A phenylalanine on an exposed strand is the landmark of this site on a MoaD/ThiS family protein from Myxococcia. Around it lie a tyrosine, a methionine and a glutamate, with a basic helix and a tryptophan-bearing loop farther out.

Target sequence: MRVGFYATLRKIVGTKYVEFPFSEEPALRQVIDAVLLAYPELSDELLDESGEFSHRIHLMVDGRSSKWLPGGLDTVVTTDQTIEFFPAVAGG

Starting minibinder, 64 residues: MSEEEKKEELDIPAEILMTKYMTRYMERQPKGPPLKIMRMFVYFMRRGVDALPKFLEFVKKNVQ

The predicted pose of the binder on its target:
């Protein structure tokens, strides 16, 4: 499964796209967990102070934000979809 | 510096700018952003700095 990182997240990861293997089609929550396992340096960006997935991050499934998916982070995705992380705040 | 590293240096600022417009647009969509418009944002971000002129045209026509 292809996972994309943009803007400041791309800078932290060091590349735009990373492939993550899943034995079954994952929920978005499982994708987030795999990303944080592989890139623990993303914790401060992806998680809020409570340890929940940050509302300051856009997590997109083929252009659809997880914030507007009926299942939220429990939405199951397919291997032909691209999962993309964007920071919500253009920081300076 | 490789050609990939040079493009990355230019892409990141472009991606930051594009994300700023996308975030602002999404905040104005109380019932959720139209999928067609969001797919266009992602389309431009996937192309990076090379798409910046066309991205700005897209924003002018469709999101402002």
């Amino acid at each position: 499964m292809r996972v994309g990182f943009y803007a400041t997240l791309r800078k932290i990861v060091g590349t735009k796209y990373v492939e993550f293997p899943f034995s079954e089609e994952p929920a978005l929550r499982q994708v987030i967990d795999a990303v944080l396992l592989a890139y623990p340096e993303l914790s401060d960006e992806l998680l809020d102070e409570s340890g929940e997935f940050s509302h300051r991050i856009h997590l997109m499934v083929d252009g659809r934000s997880s914030k507007w998916l009926p299942g939220g982070l429990d939405t199951v995705v397919t291997t032909d979809q691209t999962i993309e992380f964007f920071p919500a705040v253009a920081g300076g | 510096m490789s050609e990939e590293e040079k493009k990355e240096e230019l892409d990141i600022p472009a991606e930051i700018l594009m994300t700023k417009y996308m975030t602002r647009y999404m905040e104005r969509q109380p019932k959720g952003p139209p999928l067609k418009i969001m797919r266009m944002f992602v389309y431009f971000m996937r192309r990076g700095v090379d798409a910046l002129p066309k991205f700005l045209e897209f924003v002018k026509k469709n999101v402002q």

All structures and binding outcomes here are predictions, with no experimental measurements behind them.

The binder's first helix runs from target Arg10 past the landmark Phe86 to His58. A loop then passes target Trp68, and the second helix returns toward target Tyr6 and Glu84. Each candidate mutates the best design so far and is compared with it.

## Candidate 1: P30N+R46E

Binder Pro30 grazes target Trp68, while Arg46 makes a salt bridge with target Glu84 and a backbone hydrogen bond to Lys16. Once these mutations are introduced, predicted binding weakens. Asn30 has no stable contact, and Glu46 keeps the backbone bond but places its negative charge near Glu84. Repulsion may contribute, though the loop change could too.

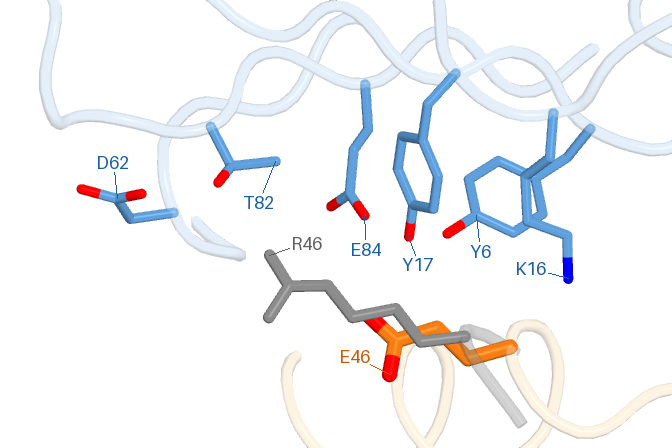
R46E near target Lys16 and Glu84, with the old side chain gray, the new one orange and target residues blue. The close-ups each come from a single predicted structure, whose polar contacts are dashed; the text follows the consensus of the predictions, so the two can differ.

## Candidate 2: Q29H+M45A

Gln29, in the binder's loop, brushes target Trp68, and Met45, in the second helix, rests on target Tyr6 and Phe86. This variant's modelled grip is far tighter, and both mutations are carried forward. His29 stays peripheral, while Ala45 keeps both aromatic contacts and adds a backbone hydrogen bond to target Lys16. Binder Glu15 also gains a salt bridge with Lys16. A smaller side chain may let the helix settle closer, although neither mutation is tested alone.

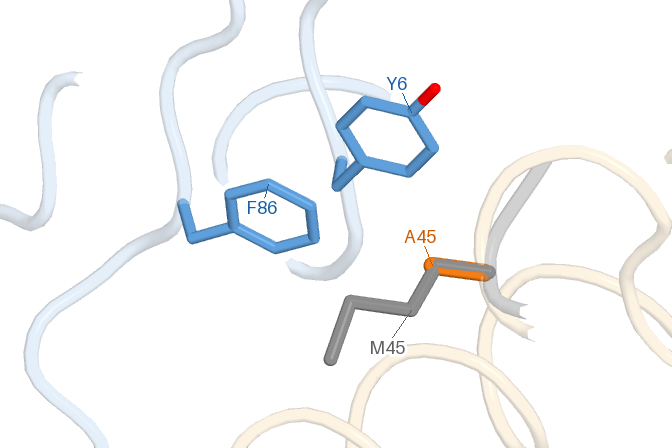
M45A beside target Tyr6 and Phe86.

## Candidate 3: P13L+T19A

In the binder's first helix, Pro13 has no lasting target contact, while Thr19 lies against target Phe86, Pro87 and Val89. The pair seems to enhance predicted affinity and joins the best design so far. Leu13 has no steady partner, Ala19 only skims Pro87 and Val89, and binder Arg46 gains a hydrogen bond to target Thr82. Both new residues favor helices more than their predecessors, so a steadier helix is a plausible explanation.

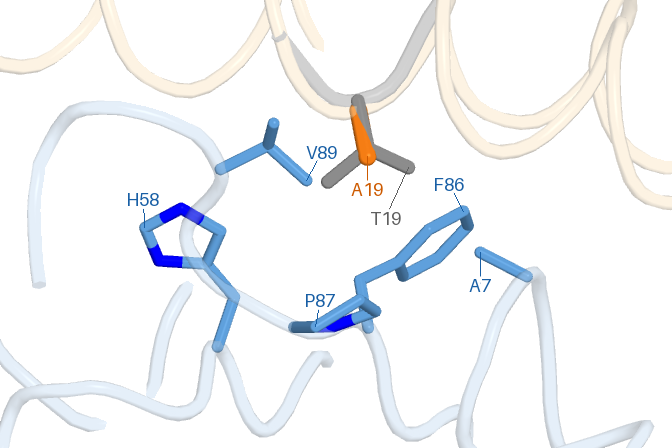
T19A near target Phe86, Pro87 and Val89.

## Candidate 4: I12Q+K31R

Binder Ile12 nestles against target Ala7, Arg10 and Lys11, and loop residue Lys31 brushes target Trp68. The prediction is that these mutations weaken binding. Gln12 loses the packing against Arg10, while Arg31 remains marginal. A polar amide probably suits this patch less well, since arginine and lysine offer nonpolar stems beneath their charged tips.

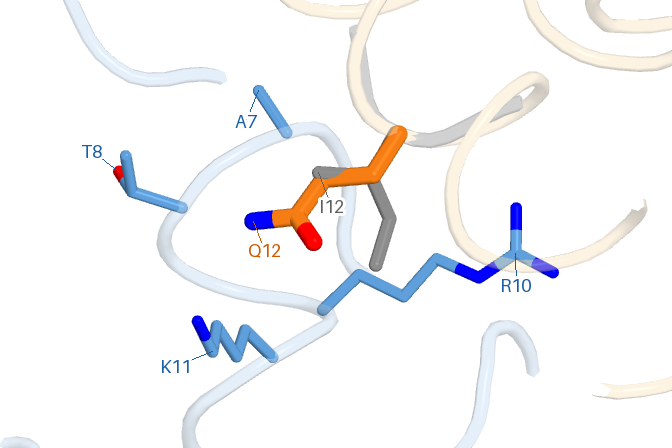
I12Q beside target Ala7, Arg10 and Lys11.

## Candidate 5: I16M+M38F

Binder Ile16 sits on target Ala7 and Thr8, while second-helix Met38 lightly touches target Met60 and Gly63. Bearing both substitutions, the binder is expected to bind far less strongly. Met16 additionally reaches target Val89, and Phe38 presses on target Met60, Ser65 and Trp68, but binder Arg46 loses its bond to Thr82. Despite the added contacts, the rigid ring may be displacing the second helix.

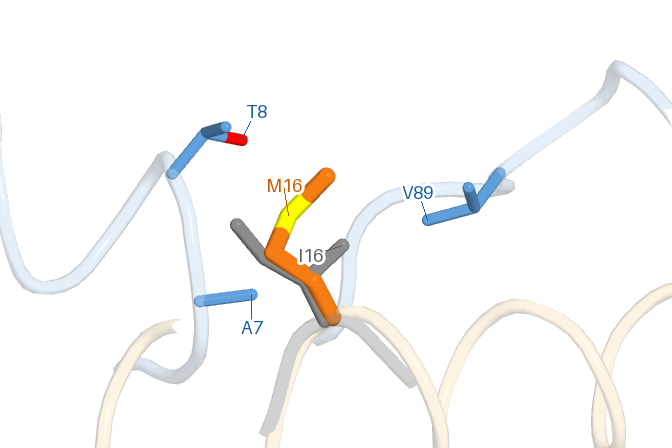
I16M with target Ala7, Thr8 and Val89.

## Candidate 6: K31N+R39W

Binder Lys31 skims target Trp68, and Arg39 hydrogen-bonds to the backbone of target Asp62. The computed change in binding is a decrease. Asn31 stays marginal, while Trp39 lies against target Asp62 and Gly63 without the hydrogen bond. This loop's exposed backbone probably prefers a flexible hydrogen-bond donor to a bulky ring.

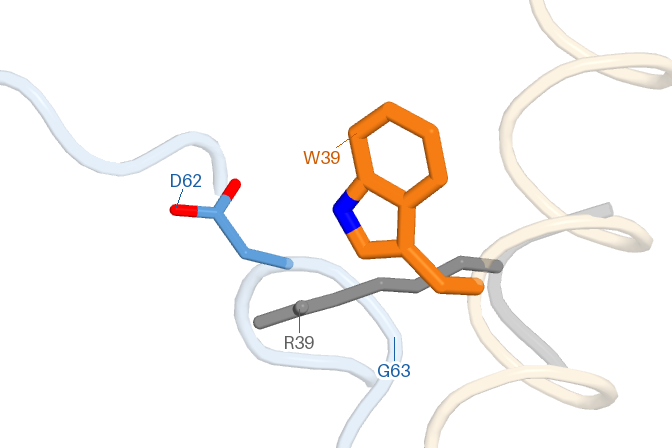
R39W beside target Asp62 and Gly63.

## Candidate 7: I16H+T23G

Binder Ile16 covers target Ala7 and Thr8. Binder Thr23 touches target Ala88 and hydrogen-bonds to His58 and the Val89 backbone. With these mutations in place, the design becomes a weaker binder in the model. His16 trades its old partners for Val89, and Gly23 makes neither hydrogen bond. Either loss could matter, and glycine may also loosen the helix.

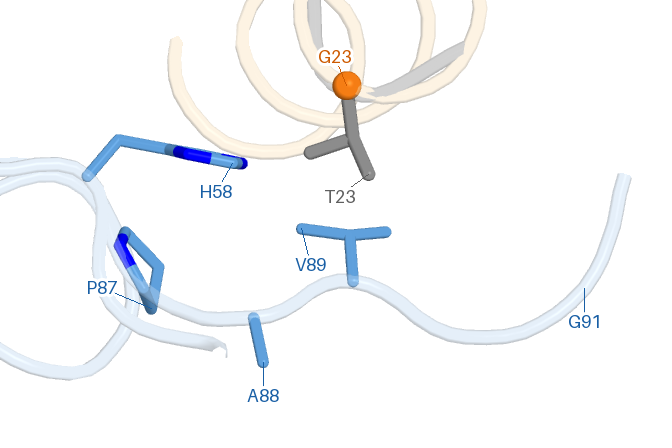
T23G near target His58, Ala88 and Val89.

## Candidate 8: K31E+F44Y

Binder Lys31 only grazes target Trp68, and second-helix Phe44 has no consistent target contact. The variant's predicted grip is no tighter or looser, so the mutations are not kept. Glu31 and Tyr44 are just as uninvolved, which probably explains why even a charge reversal is tolerated.

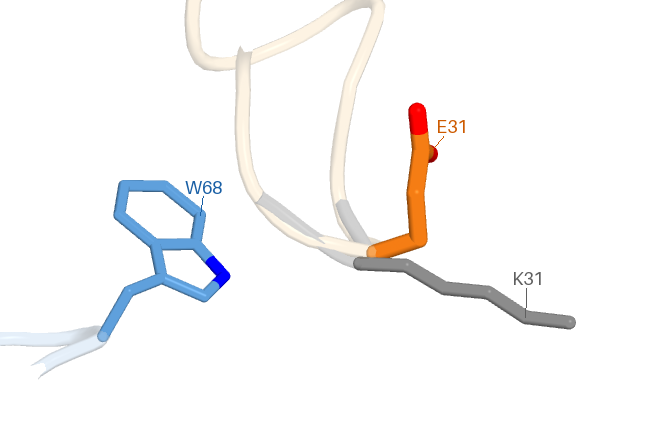
K31E near target Trp68.

## Candidate 9: I12V+K20M

On the binder's first helix, Ile12 contacts target Ala7, Arg10 and Lys11, and Lys20 leans on target Val89. These mutations seem to leave computed affinity intact and are set aside. Val12 and Met20 retain the same partners. Valine apparently supplies enough nonpolar surface, and methionine can stand in for lysine's hydrocarbon stem.

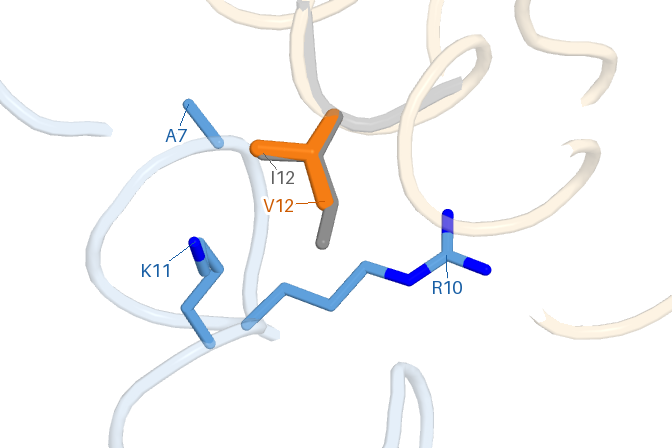
I12V against target Ala7, Arg10 and Lys11.

## Candidate 10: E8R+M38F

Binder Glu8 just reaches target Arg10 and Gly14, and Met38 brushes target Met60 and Gly63. The expectation is that this pair greatly weakens binding. Arg8 puts positive charge near Arg10, and Phe38 again meets target Met60, Ser65 and Trp68. Two large losses sharing M38F cast suspicion on the ring, although repulsion may add to this one.

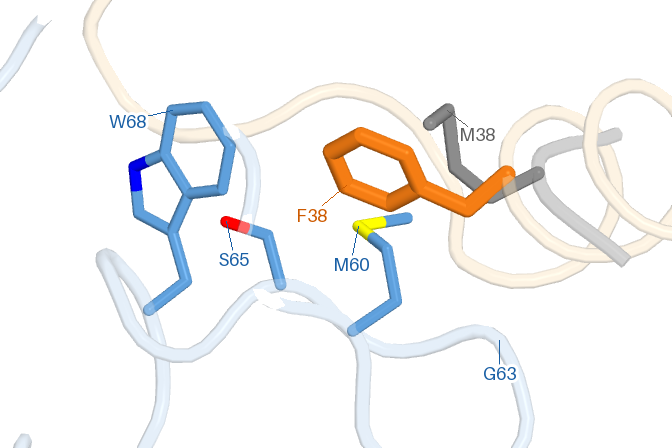
M38F among target Met60, Gly63, Ser65 and Trp68.

## Candidate 11: H29Y+R47K

Binder His29 and Arg47 make only glancing contact with target Trp68 and Lys16, respectively. Carrying these substitutions, the binder is predicted to bind about as strongly, and neither is retained. Tyr29 and Lys47 remain on the fringe, where side-chain identity seems to matter little.

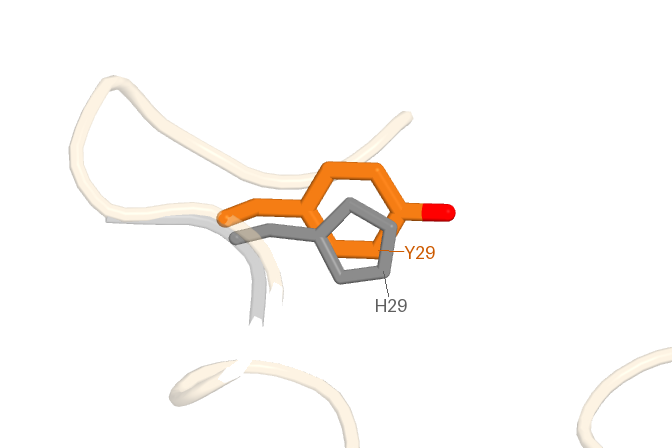
H29Y, with no target residue close enough to draw.

## Candidate 12: V42A+A45K

Binder Val42 rests on target Phe86, and Ala45, a helical turn along, touches both Phe86 and Tyr6. The predicted effect on binding is a large decrease. Ala42 loses Phe86, while Lys45 keeps its position's contacts and adds a salt bridge with target Glu84. Elsewhere, binder Ile16, Leu35 and Arg46 lose contacts. Removing packing at 42 and adding bulk at 45 may unseat the binder, outweighing the new charge pair.

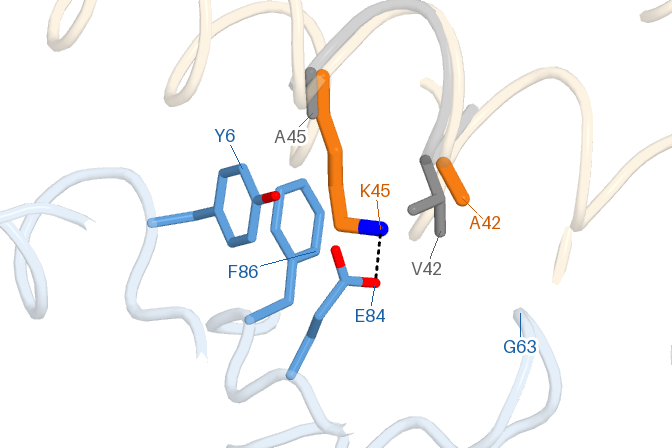
V42A+A45K near target Tyr6, Glu84 and Phe86.

## Candidate 13: E8Y+R46D

Binder Glu8 lies at the edge near target Arg10, while Arg46 bonds with target Lys16, Thr82 and Glu84. Once both are replaced, modelled binding is neither tighter nor weaker, and the best design so far stands. Tyr8 stays peripheral. Asp46 gives up Thr82 and Glu84 for a salt bridge with target Lys16 and a hydrogen bond to Tyr17. Unlike the longer Glu46, it appears to avoid Glu84 and find compensating partners.

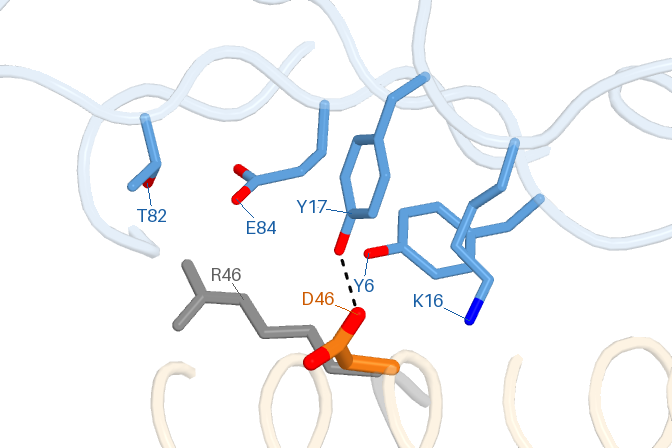
R46D among target Lys16, Tyr17, Thr82 and Glu84.

## Candidate 14: K31Y+M38L

Binder Lys31 grazes target Trp68, as Met38 does target Met60 and Gly63. This variant's computed grip is looser. Tyr31 remains marginal, while Leu38 presses on Met60, binder Arg39 comes near the like-charged target Arg64, and binder Arg46 loses Thr82. Branched leucine may fit less easily than flexible methionine, echoing the phenylalanine candidates.

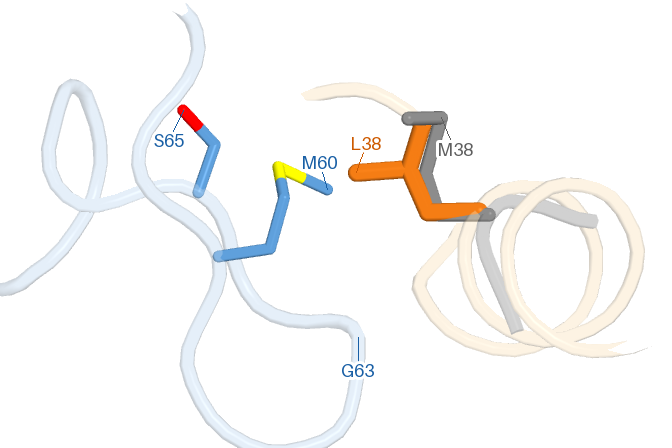
M38L beside target Met60, Gly63 and Ser65.

## Candidate 15: E15R+A45L

Binder Glu15 forms salt bridges with target Arg10 and Lys16 and a hydrogen bond to the Ala7 backbone. Binder Ala45 sits against target Tyr6 and Phe86. The mutations seem to diminish predicted affinity sharply. The binder cannot be placed reliably, so its new contacts are unknown. Arginine between two positive residues and leucine in a snug space are both plausible causes.

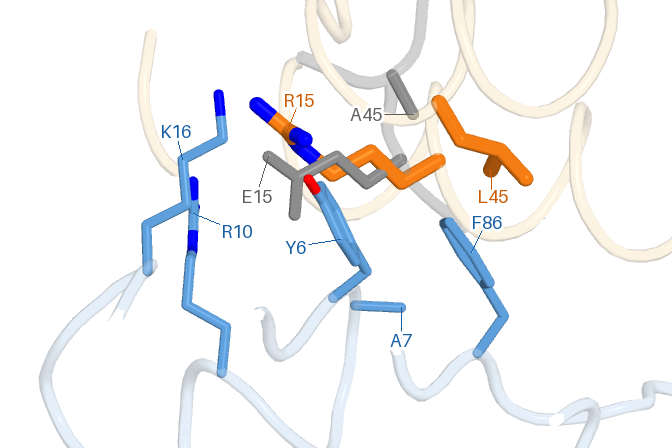
E15R+A45L with target Tyr6, Ala7, Arg10, Lys16 and Phe86.

## Candidate 16: R39P+V42E

Binder Arg39 bonds to the backbone of target Asp62, and Val42 covers target Phe86. The prediction is that this pair weakens binding severely. Pro39 loses the hydrogen bond and may distort the helix. Glu42 leaves Phe86 and bonds to target Thr82, but sits against negatively charged Glu84. Both changes look costly, and their shares cannot be separated.

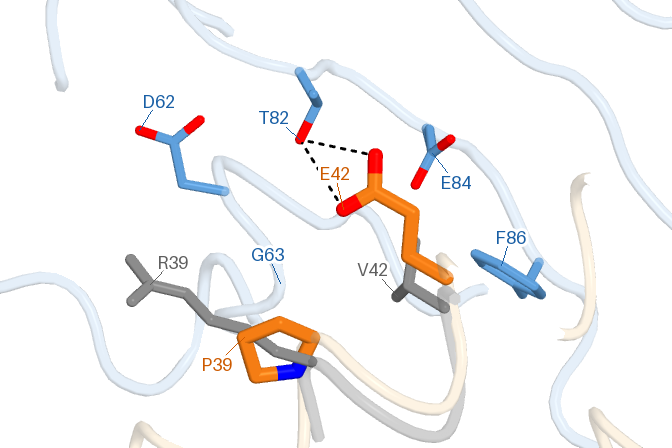
R39P+V42E near target Asp62, Thr82, Glu84 and Phe86.

## Candidate 17: E8I+R46V

Binder Glu8 skims target Arg10 and Gly14, while Arg46 engages target Lys16, Thr82 and Glu84. With these substitutions, the binder's expected binding strength is about unchanged, and they are not adopted. Ile8 hardly contacts the target, and Val46 keeps only the backbone hydrogen bond to Lys16. Arginine's side-chain bonds therefore appear dispensable here.

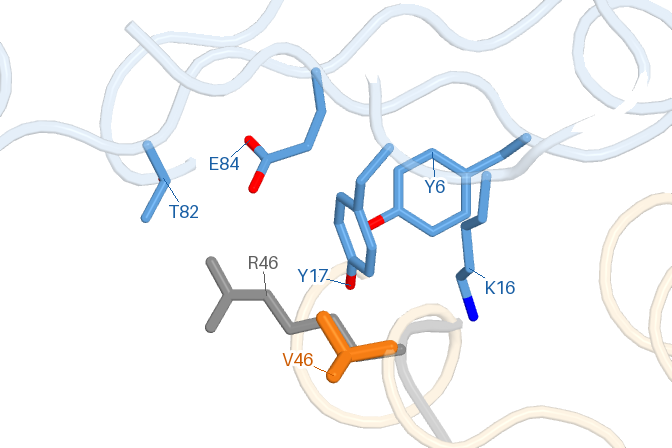
R46V near target Lys16, Thr82 and Glu84.

## Candidate 18: K20S+P33W

Binder Lys20 leans on target Val89, and loop residue Pro33 on target Trp68. The computed result is a large drop in binding. Ser20 still touches Val89, and Trp33 spreads across target Ser65, Lys67 and Trp68. However, Trp68 loses its packing with binder Met26 and its hydrogen bond to the Pro30 backbone. Replacing compact, rigid proline probably reshapes the binder's loop.

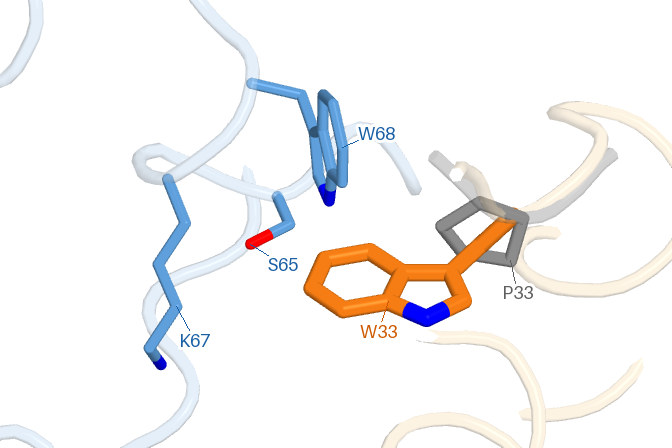
P33W beside target Ser65, Lys67 and Trp68.

## Candidate 19: I12L+E15M

Binder Ile12 lies on target Ala7, Arg10 and Lys11, while Glu15 ties together target Arg10, Lys16 and the Ala7 backbone. Once these mutations are made, predicted binding becomes far weaker. No trustworthy arrangement of the complex emerges to show why. Leucine is the milder change, so the likelier cause is that methionine cannot replace glutamate's polar bonds.

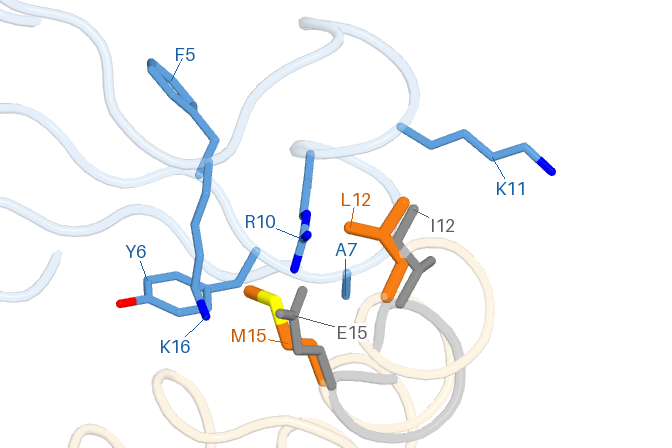
I12L+E15M laid onto the earlier design's pose, near target Ala7, Arg10, Lys11 and Lys16.

## What this target wants

The best design overall is candidate 3, which carries P13L+T19A+Q29H+M45A and is predicted to bind far better than the start.

Final sequence: MSEEEKKEELDILAEILMAKYMTRYMERHPKGPPLKIMRMFVYFARRGVDALPKFLEFVKKNVQ

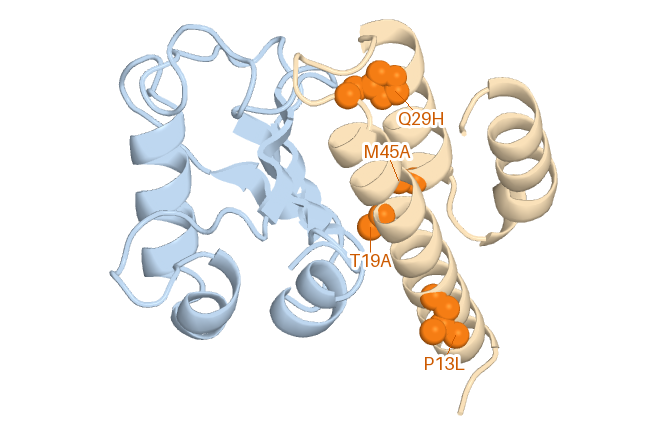
The final complex, with the target pale blue, the binder pale orange and side chains that differ from the start as orange spheres.

Because the mutations come in pairs, preferences at single positions are inferences. On the binder's first helix, the predictions favor glutamate at 15 between target Arg10 and Lys16, isoleucine or valine at 12, and isoleucine at 16. They also favor keeping Thr23, which bonds to target His58 and Val89, and placing helix-forming residues at 13 and 19.

Around target Phe86 and Tyr6, they favor close nonpolar packing from binder Met22, Val42 and a small Ala45. Binder Met26 and Pro33 hold target Trp68, while flexible Met38 and the donor Arg39 suit the stretch from target Met60 to Gly63. Binder positions 8, 29, 31, 44 and 47 tolerate some variation, as does 46, which keeps its backbone bond in every variant tried there.

The predictions argue against removing the acid at binder position 15, putting glutamate next to target Glu84, or placing bulkier or stiffer side chains at binder positions 33, 38, 39 and 45, even when they add contacts.